Substitutions in a minibinder against a bacterial MarR-type protein

The starting design was an 89-residue minibinder modelled against a bacterial MarR-type helix-turn-helix domain protein. All structures and binding effects described here were computed, and none was measured.

Target sequence: MELTCKWITLANRYYYMYLAKALAPYGINTSQYLFIAVLCREPGITQDKLPERIGINKSNVTRVLAQLEEAGFIRRESNPQDKRTTTVHPTQRAYEAYPHIMKVVAEWDAATTSMFSEEEKQTLQAQLRRLAQSAREYRGQGEARTGGEVEEG

Starting design: MSERERERERERAKRRRIEDLLEDFEELVRNHVKEFLRVQAKLIEAIRSGGPGAERRIKRYIETLMGVVKFIPKMGEFYAEQILKVKAR

The two are predicted to dock like this:
């Protein structure tokens, strides 16, 4: 039986092989690039929104943000009264990197979809967007969560 | 399917892509205007209140504002390049 997840996985692995090589000159690894891309589009986003925005768990977000801050790509502004309102801001280093990230990503997209008509590309993009939204909803439905340490998980 | 129908579909797809790029750029600009205003307010607050660490915060806020101001026109150039590529096919 052929499942859609096979092709998603394979395309993503080749994509990340490409990114690793193409982004290395800018000092950006593949765990960091998506954070920089999101943050440069949504400067000042609160840290608590990043797990869902990026699709990784909270502890991994915390770890990568610390790496980005140490590398000079971001600054964080904390509210001592409420940690959830910690906002994340790109630095000039991140902003200078962003156009290069976008060009690298656009080049791969153009090269790997060159056999599609523009209409076929738009259909593919729409269906992939629908799949990503469905996957997000599925995870939320099945996820048991201990909110405030009082809920059963 | 006639050649005229295929050409009209290609032109509609091209227009949709251009509109998507313009909307994407517009959203980026809106988000950075919000950031600019938010950080500007914090800069003004830090100047008015002073106190320990104010000089460092002021410097950092100014650096953030400069980053925002430089970014928008650079991204305008990027989106213009992308749109021209779509028009060229």

The binder lay against the target with two helices. Helix 1 ran from target E118, E119 and Q122, past target R41, to target P43, H89 and E77. Helix 2 passed target R75 and laid V68, F71, K74, M75 and F78 along the target helix bearing Y95, Y98, P99, M102 and K103. Below, residues belong to the binder unless marked as the target's.

1. E35Y, in helix 1, was predicted to improve binding. The glutamate had touched target P43 and hydrogen-bonded to target H89. Tyrosine kept both interactions and also rested against target G44 and H89, suggesting that its ring covered more of this loop and strand while its hydroxyl preserved the bond. This mutant became the best design so far.

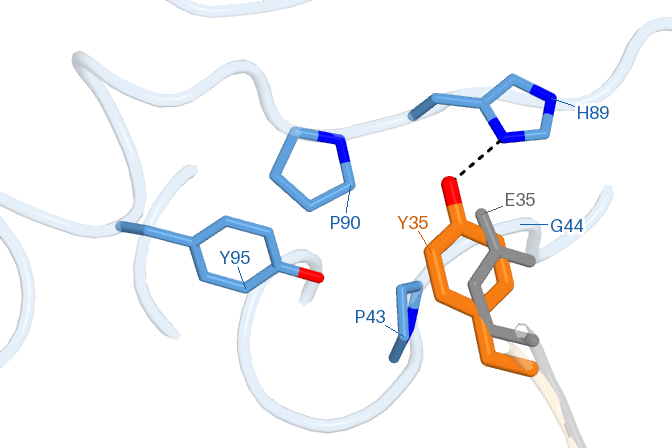
E35Y near target P43, G44 and H89, with the old side chain in gray, the new one in orange and target residues in blue. In every panel, a dashed line is a polar contact in that particular model; the discussion ignores those that don't recur across predictions.

2. G67E+F71W+Y79Q, all in helix 2, reduced predicted binding. E67 formed a salt bridge with target R75, but W71 traded target Y98 for E96, and Q79 lost the tyrosine's hydrogen bond to target R41. V68 and K74 also lost contact with the target helix. A poorer fit along that helix may have outweighed the new salt bridge, and the mutant was discarded.

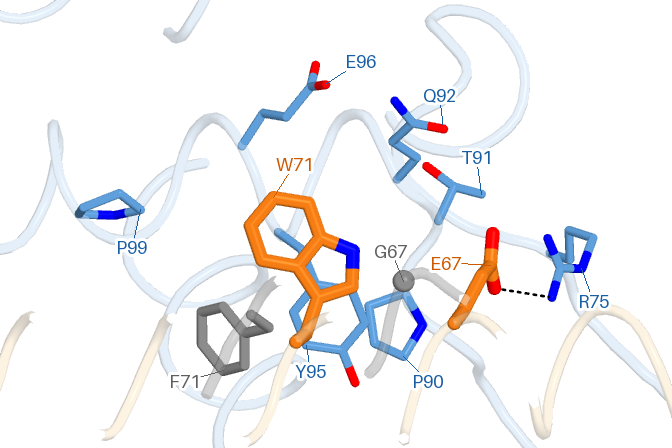
F71W and G67E near target R75, Q92, Y95 and E96.

3. T64I left predicted binding unchanged. This helix 2 position gave up a hydrogen bond to target R75 for nonpolar contact with target H89, while V68 lost touch with target Y95. Gains and losses may have balanced, and threonine was retained.

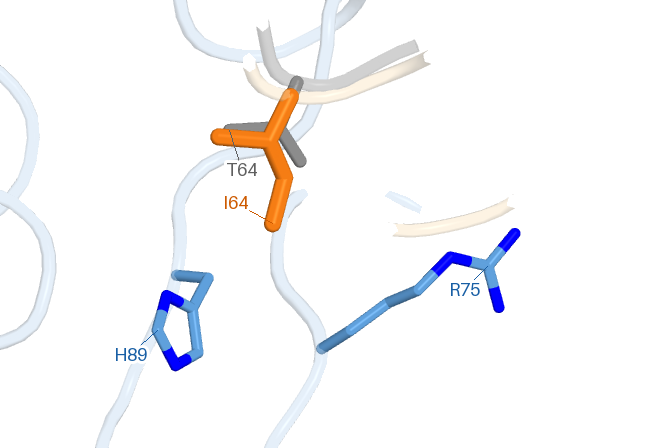
T64I beside target R75 and H89.

4. Y35H+K74M+M75S was strongly disfavored by the calculation. The smaller H35 neither reached target G44 nor hydrogen-bonded to target H89. In helix 2, M74 still touched target P99, but S75 lost the methionine's contacts with target Y98 and P99. Shrinking side chains on both helices plausibly left the interface underfilled, although their effects could not be separated. None of the substitutions was kept.

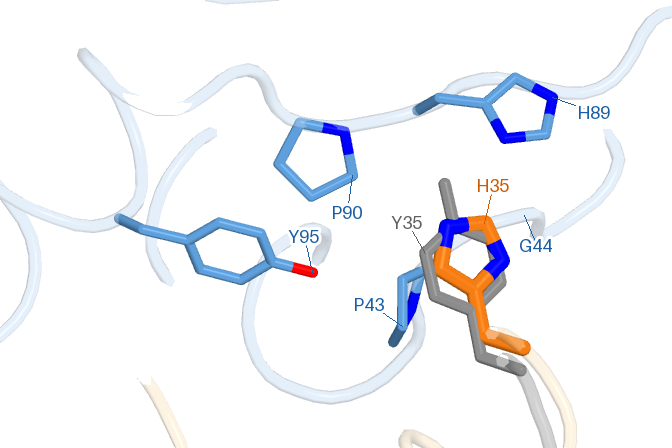
Y35H near target P43, G44 and H89.

5. Y35I was predicted to bind worse. Isoleucine still touched target P43 and H89, but it fell short of target G44 and had no polar group to bond with the histidine. This single substitution suggested that hydrophobicity alone was insufficient here, and tyrosine stayed.

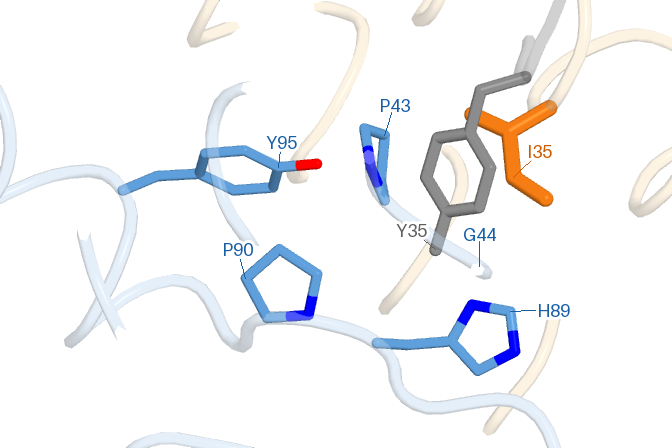
Y35I near target P43, G44 and H89.

6. R17S+H32N+G67I was favored by the calculation. In helix 1, R17 had sat near the like-charged target K121, whereas S17 hydrogen-bonded to target E118 and Q122. N32 preserved the histidine's hydrogen bonds to target Y95 and the target C40 backbone, though it no longer lay against the tyrosine. In helix 2, I67 settled against target Q92 and Y95, which glycine had only grazed. L28 also reached target Y98, while Y61 and T64 lost their hydrogen bonds to target E77 and R75, respectively. Relieved repulsion, new polar bonds and fuller packing could each have contributed. All three substitutions joined Y35 in the best design so far.

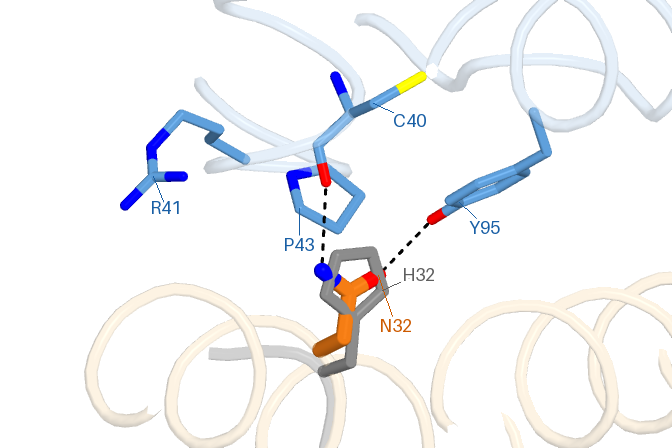
H32N near target C40, R41, P43 and Y95.

7. A13K+Y35H+R89E greatly reduced predicted binding. K13, in helix 1, kept contact with target E118 but lost target E119 and Q122. H35 hydrogen-bonded to target H89 and the target P43 backbone, yet missed target G44. At the binder's C-terminus, charge reversal removed the salt bridge from R89 to target E118. The whole binder shifted and S17 lost its hydrogen bonds, so the damage may have extended beyond the substituted sites. The mutant was set aside.

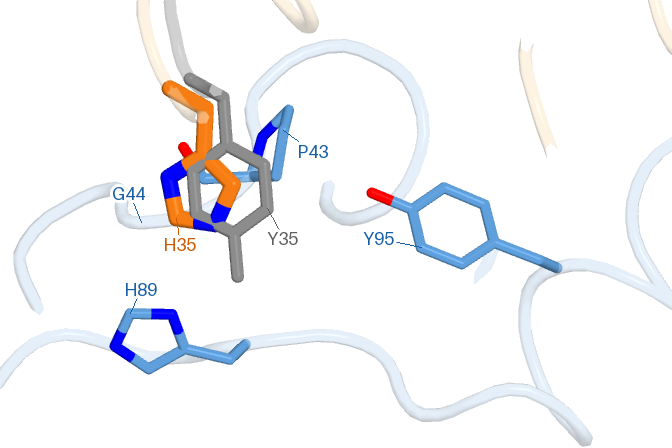
Y35H near target P43, G44, H89 and Y95.

8. I83V made no appreciable difference to predicted binding and was not adopted. Neither side chain at this helix 2 position made lasting contact with the target. F78 gained contact with target A106, without evident benefit.

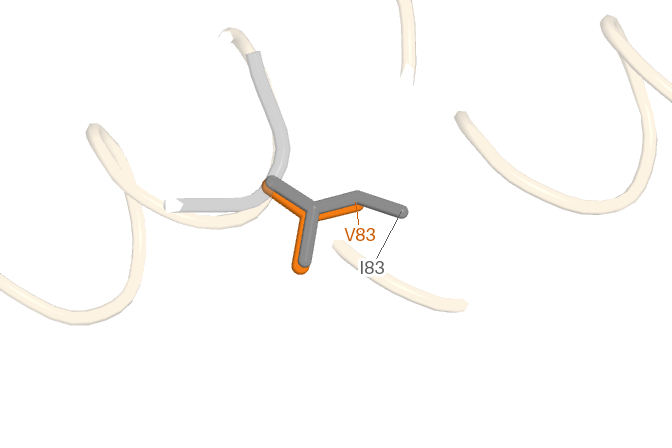
I83V, with no target residue close enough to be drawn.

9. With R16K+D24L+K74Q, predicted binding was unchanged. In helix 1, K16 still touched target Q122 but lost the arginine's hydrogen bond, and L24 lost the salt bridge to target R41 while keeping a backbone hydrogen bond to it. Q74, in helix 2, met target P99 as lysine had. The lost bonds seemed to add little, perhaps because water competes for such partners. The mutant was not carried forward.

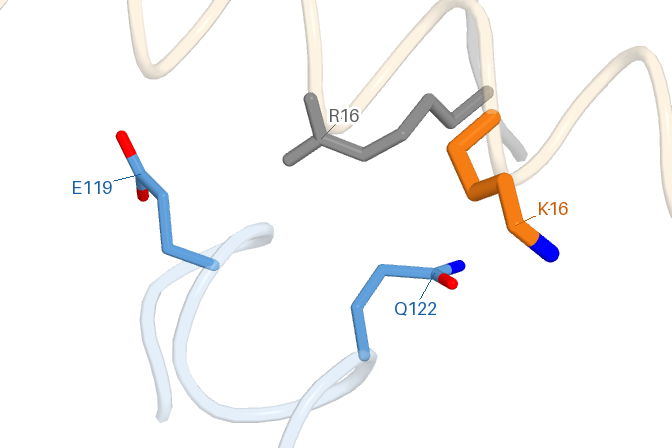
R16K beside target E119 and Q122.

10. K59R was neutral in the calculation. It exchanged one positive side chain for another at a helix 2 position where neither steadily engaged the target, and lysine was retained.

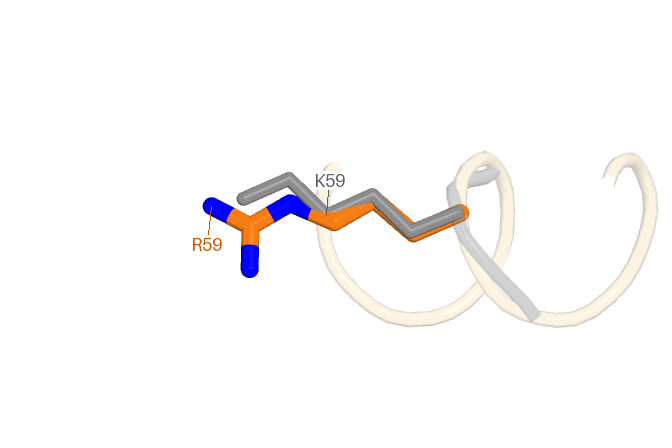
K59R, with no target residue near enough to appear.

11. A13F+V68L+F78W was predicted to bind about as well as the best design so far. F13, in helix 1, added packing against target Q122. In helix 2, L68 met target Y95 as valine had, and W78 kept target M102 but lost K103. The larger side chains were apparently accommodated without net gain and were not kept.

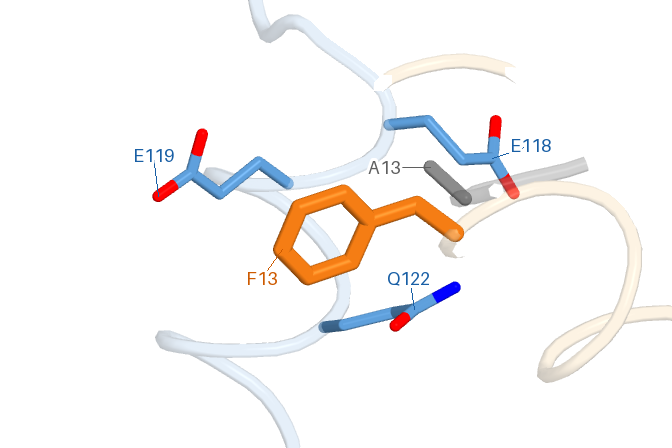
A13F near target E118, E119 and Q122.

12. Y35A+T64E+Y79Q was expected to hurt binding. Alanine retained only the contact with target P43, leaving target G44 and H89 uncovered. E64 gained a salt bridge with target R75, Q79 lost the hydrogen bond to target R41, and A13 and R16 disengaged from target Q122. Removal of the ring at position 35 was a plausible contributor, given mutant 5, but was not isolated here. This mutant was dropped.

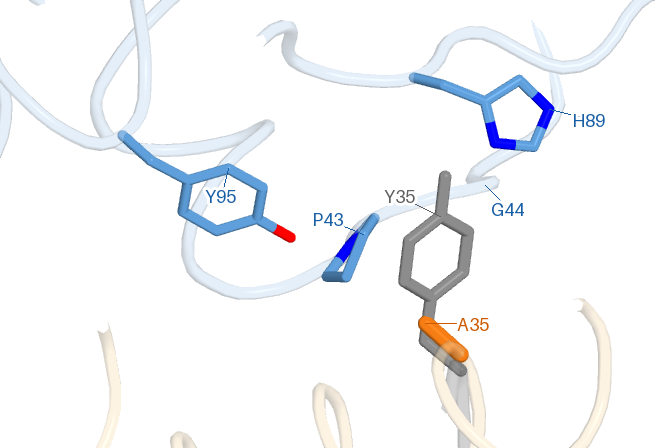
Y35A near target P43, G44 and H89.

13. E9S+D24F+F71L did not appreciably alter predicted binding. In helix 1, S9 replaced a like-charge approach to target E119 with a hydrogen bond, while F24 gave up the salt bridge to target R41. In helix 2, L71 kept target Y95 and exchanged target Y98 for P99, and M75 and F78 gained contacts along the same target helix. Hydrogen bonds to target Q122 were lost, as was the one from Y79 to target R41. These changes may have offset one another, and none was adopted.

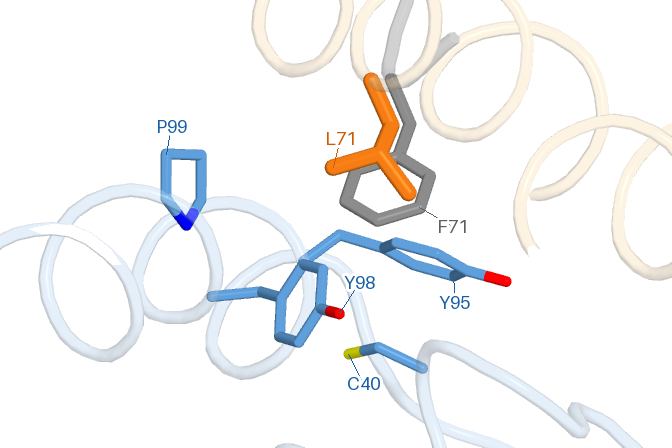
F71L near target Y95, Y98 and P99.

14. Y35W+F78W+R89T was predicted to impair binding. W35 covered target P43, G44 and H89 but made no hydrogen bond to the histidine, and nearby R38 lost its bond to the target P43 backbone. W78 again lost target K103, and T89 lacked the salt bridge to target E118. Since F78W had been tolerated within mutant 11, positions 35 and 89 were the likelier causes. The best design so far stood.

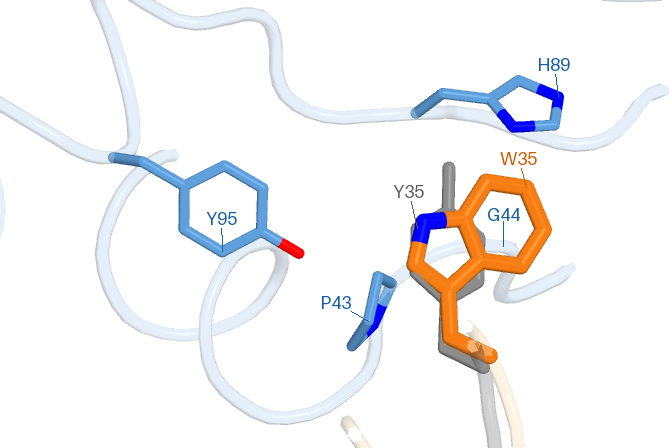
Y35W near target P43, G44 and H89.

15. E55R left predicted binding essentially the same and was not kept. The charge reversal fell at a helix 2 position with no persistent target contact before or after.

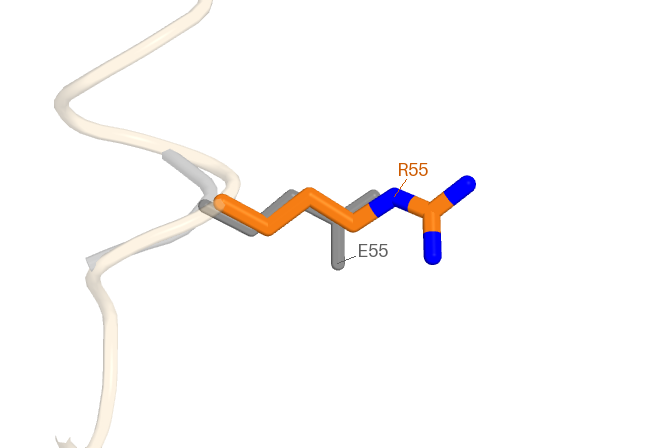
E55R, with no target residue within drawing distance.

16. K42A+K59R+I83V was neither favored nor disfavored by the calculation. A42, in helix 1, lost the salt bridge to target E77, and R38 lost its bond to the target P43 backbone. The two helix 2 substitutions, each neutral alone, again made no steady contact, so the salt bridge appeared dispensable. The mutant was not taken further.

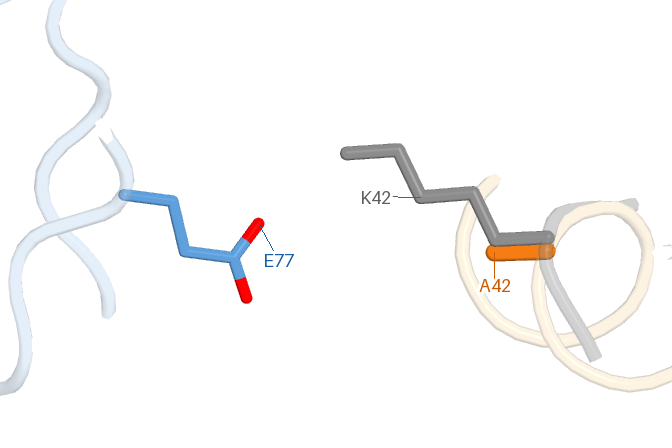
K42A beside target E77.

17. For D24E+N32Q+Q40R, all in helix 1, predicted binding was unchanged. E24 reproduced the aspartate's bonds to target R41, and Q32 reproduced the asparagine's interactions with target C40, P43 and Y95. Position 40 remained without a stable partner. An extra methylene was apparently tolerated at both contact sites, and the substitutions were not retained.

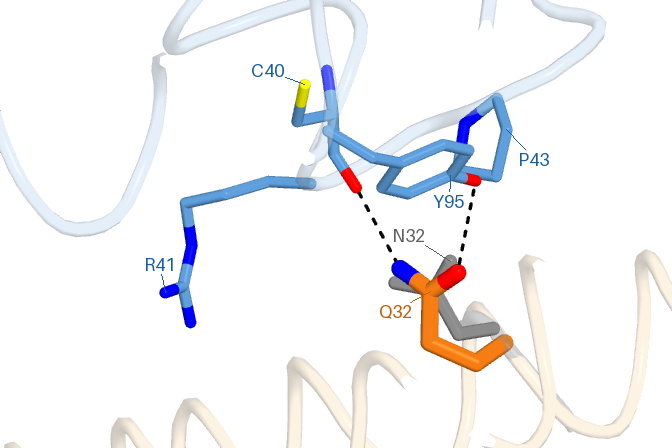
N32Q near target C40, R41, P43 and Y95.

The best design overall was mutant 6, which differed from the start by R17S+H32N+E35Y+G67I. It was predicted to bind far better than the starting design, and its interface was modelled with confidence.

Final design: MSERERERERERAKRRSIEDLLEDFEELVRNNVKYFLRVQAKLIEAIRSGGPGAERRIKRYIETLMIVVKFIPKMGEFYAEQILKVKAR

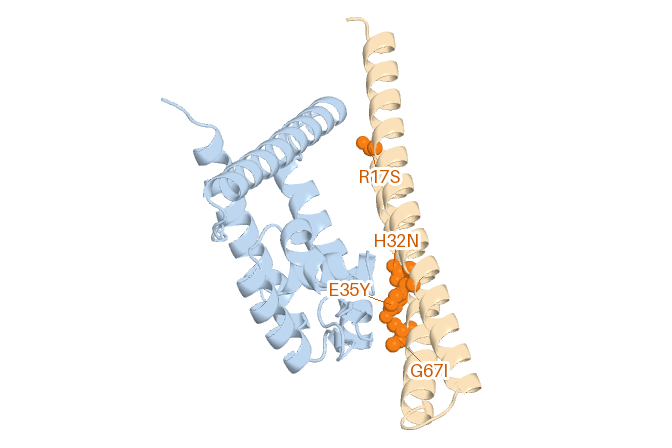
The final complex, with the target in pale blue, the binder in pale orange and side chains that differ from the start as orange spheres.

The predictions most clearly favored tyrosine at binder position 35, the only residue tried that both covered target P43, G44 and H89 and hydrogen-bonded to the histidine. They also favored, as a group, a small polar residue at 17 facing target E118 and Q122, an amide at 32 bonding to target C40 and Y95, and a nonpolar side chain at 67 against target Q92 and Y95. Hydrophobic residues at 28, 68, 71, 75 and 78 carried much of the remaining modelled interface, along the target helix from Y95 to K103, with some latitude in size at 68, 71 and 78.

The calculations argued against replacing Y35 and, less directly, against shortening M75 to serine or removing Y79 or R89, changes seen only in disfavored combinations. Salt bridges from positions 24 and 42 appeared expendable, new ones to target R75 did not rescue the mutants carrying them, and substitutions away from the interface brought no predicted gain.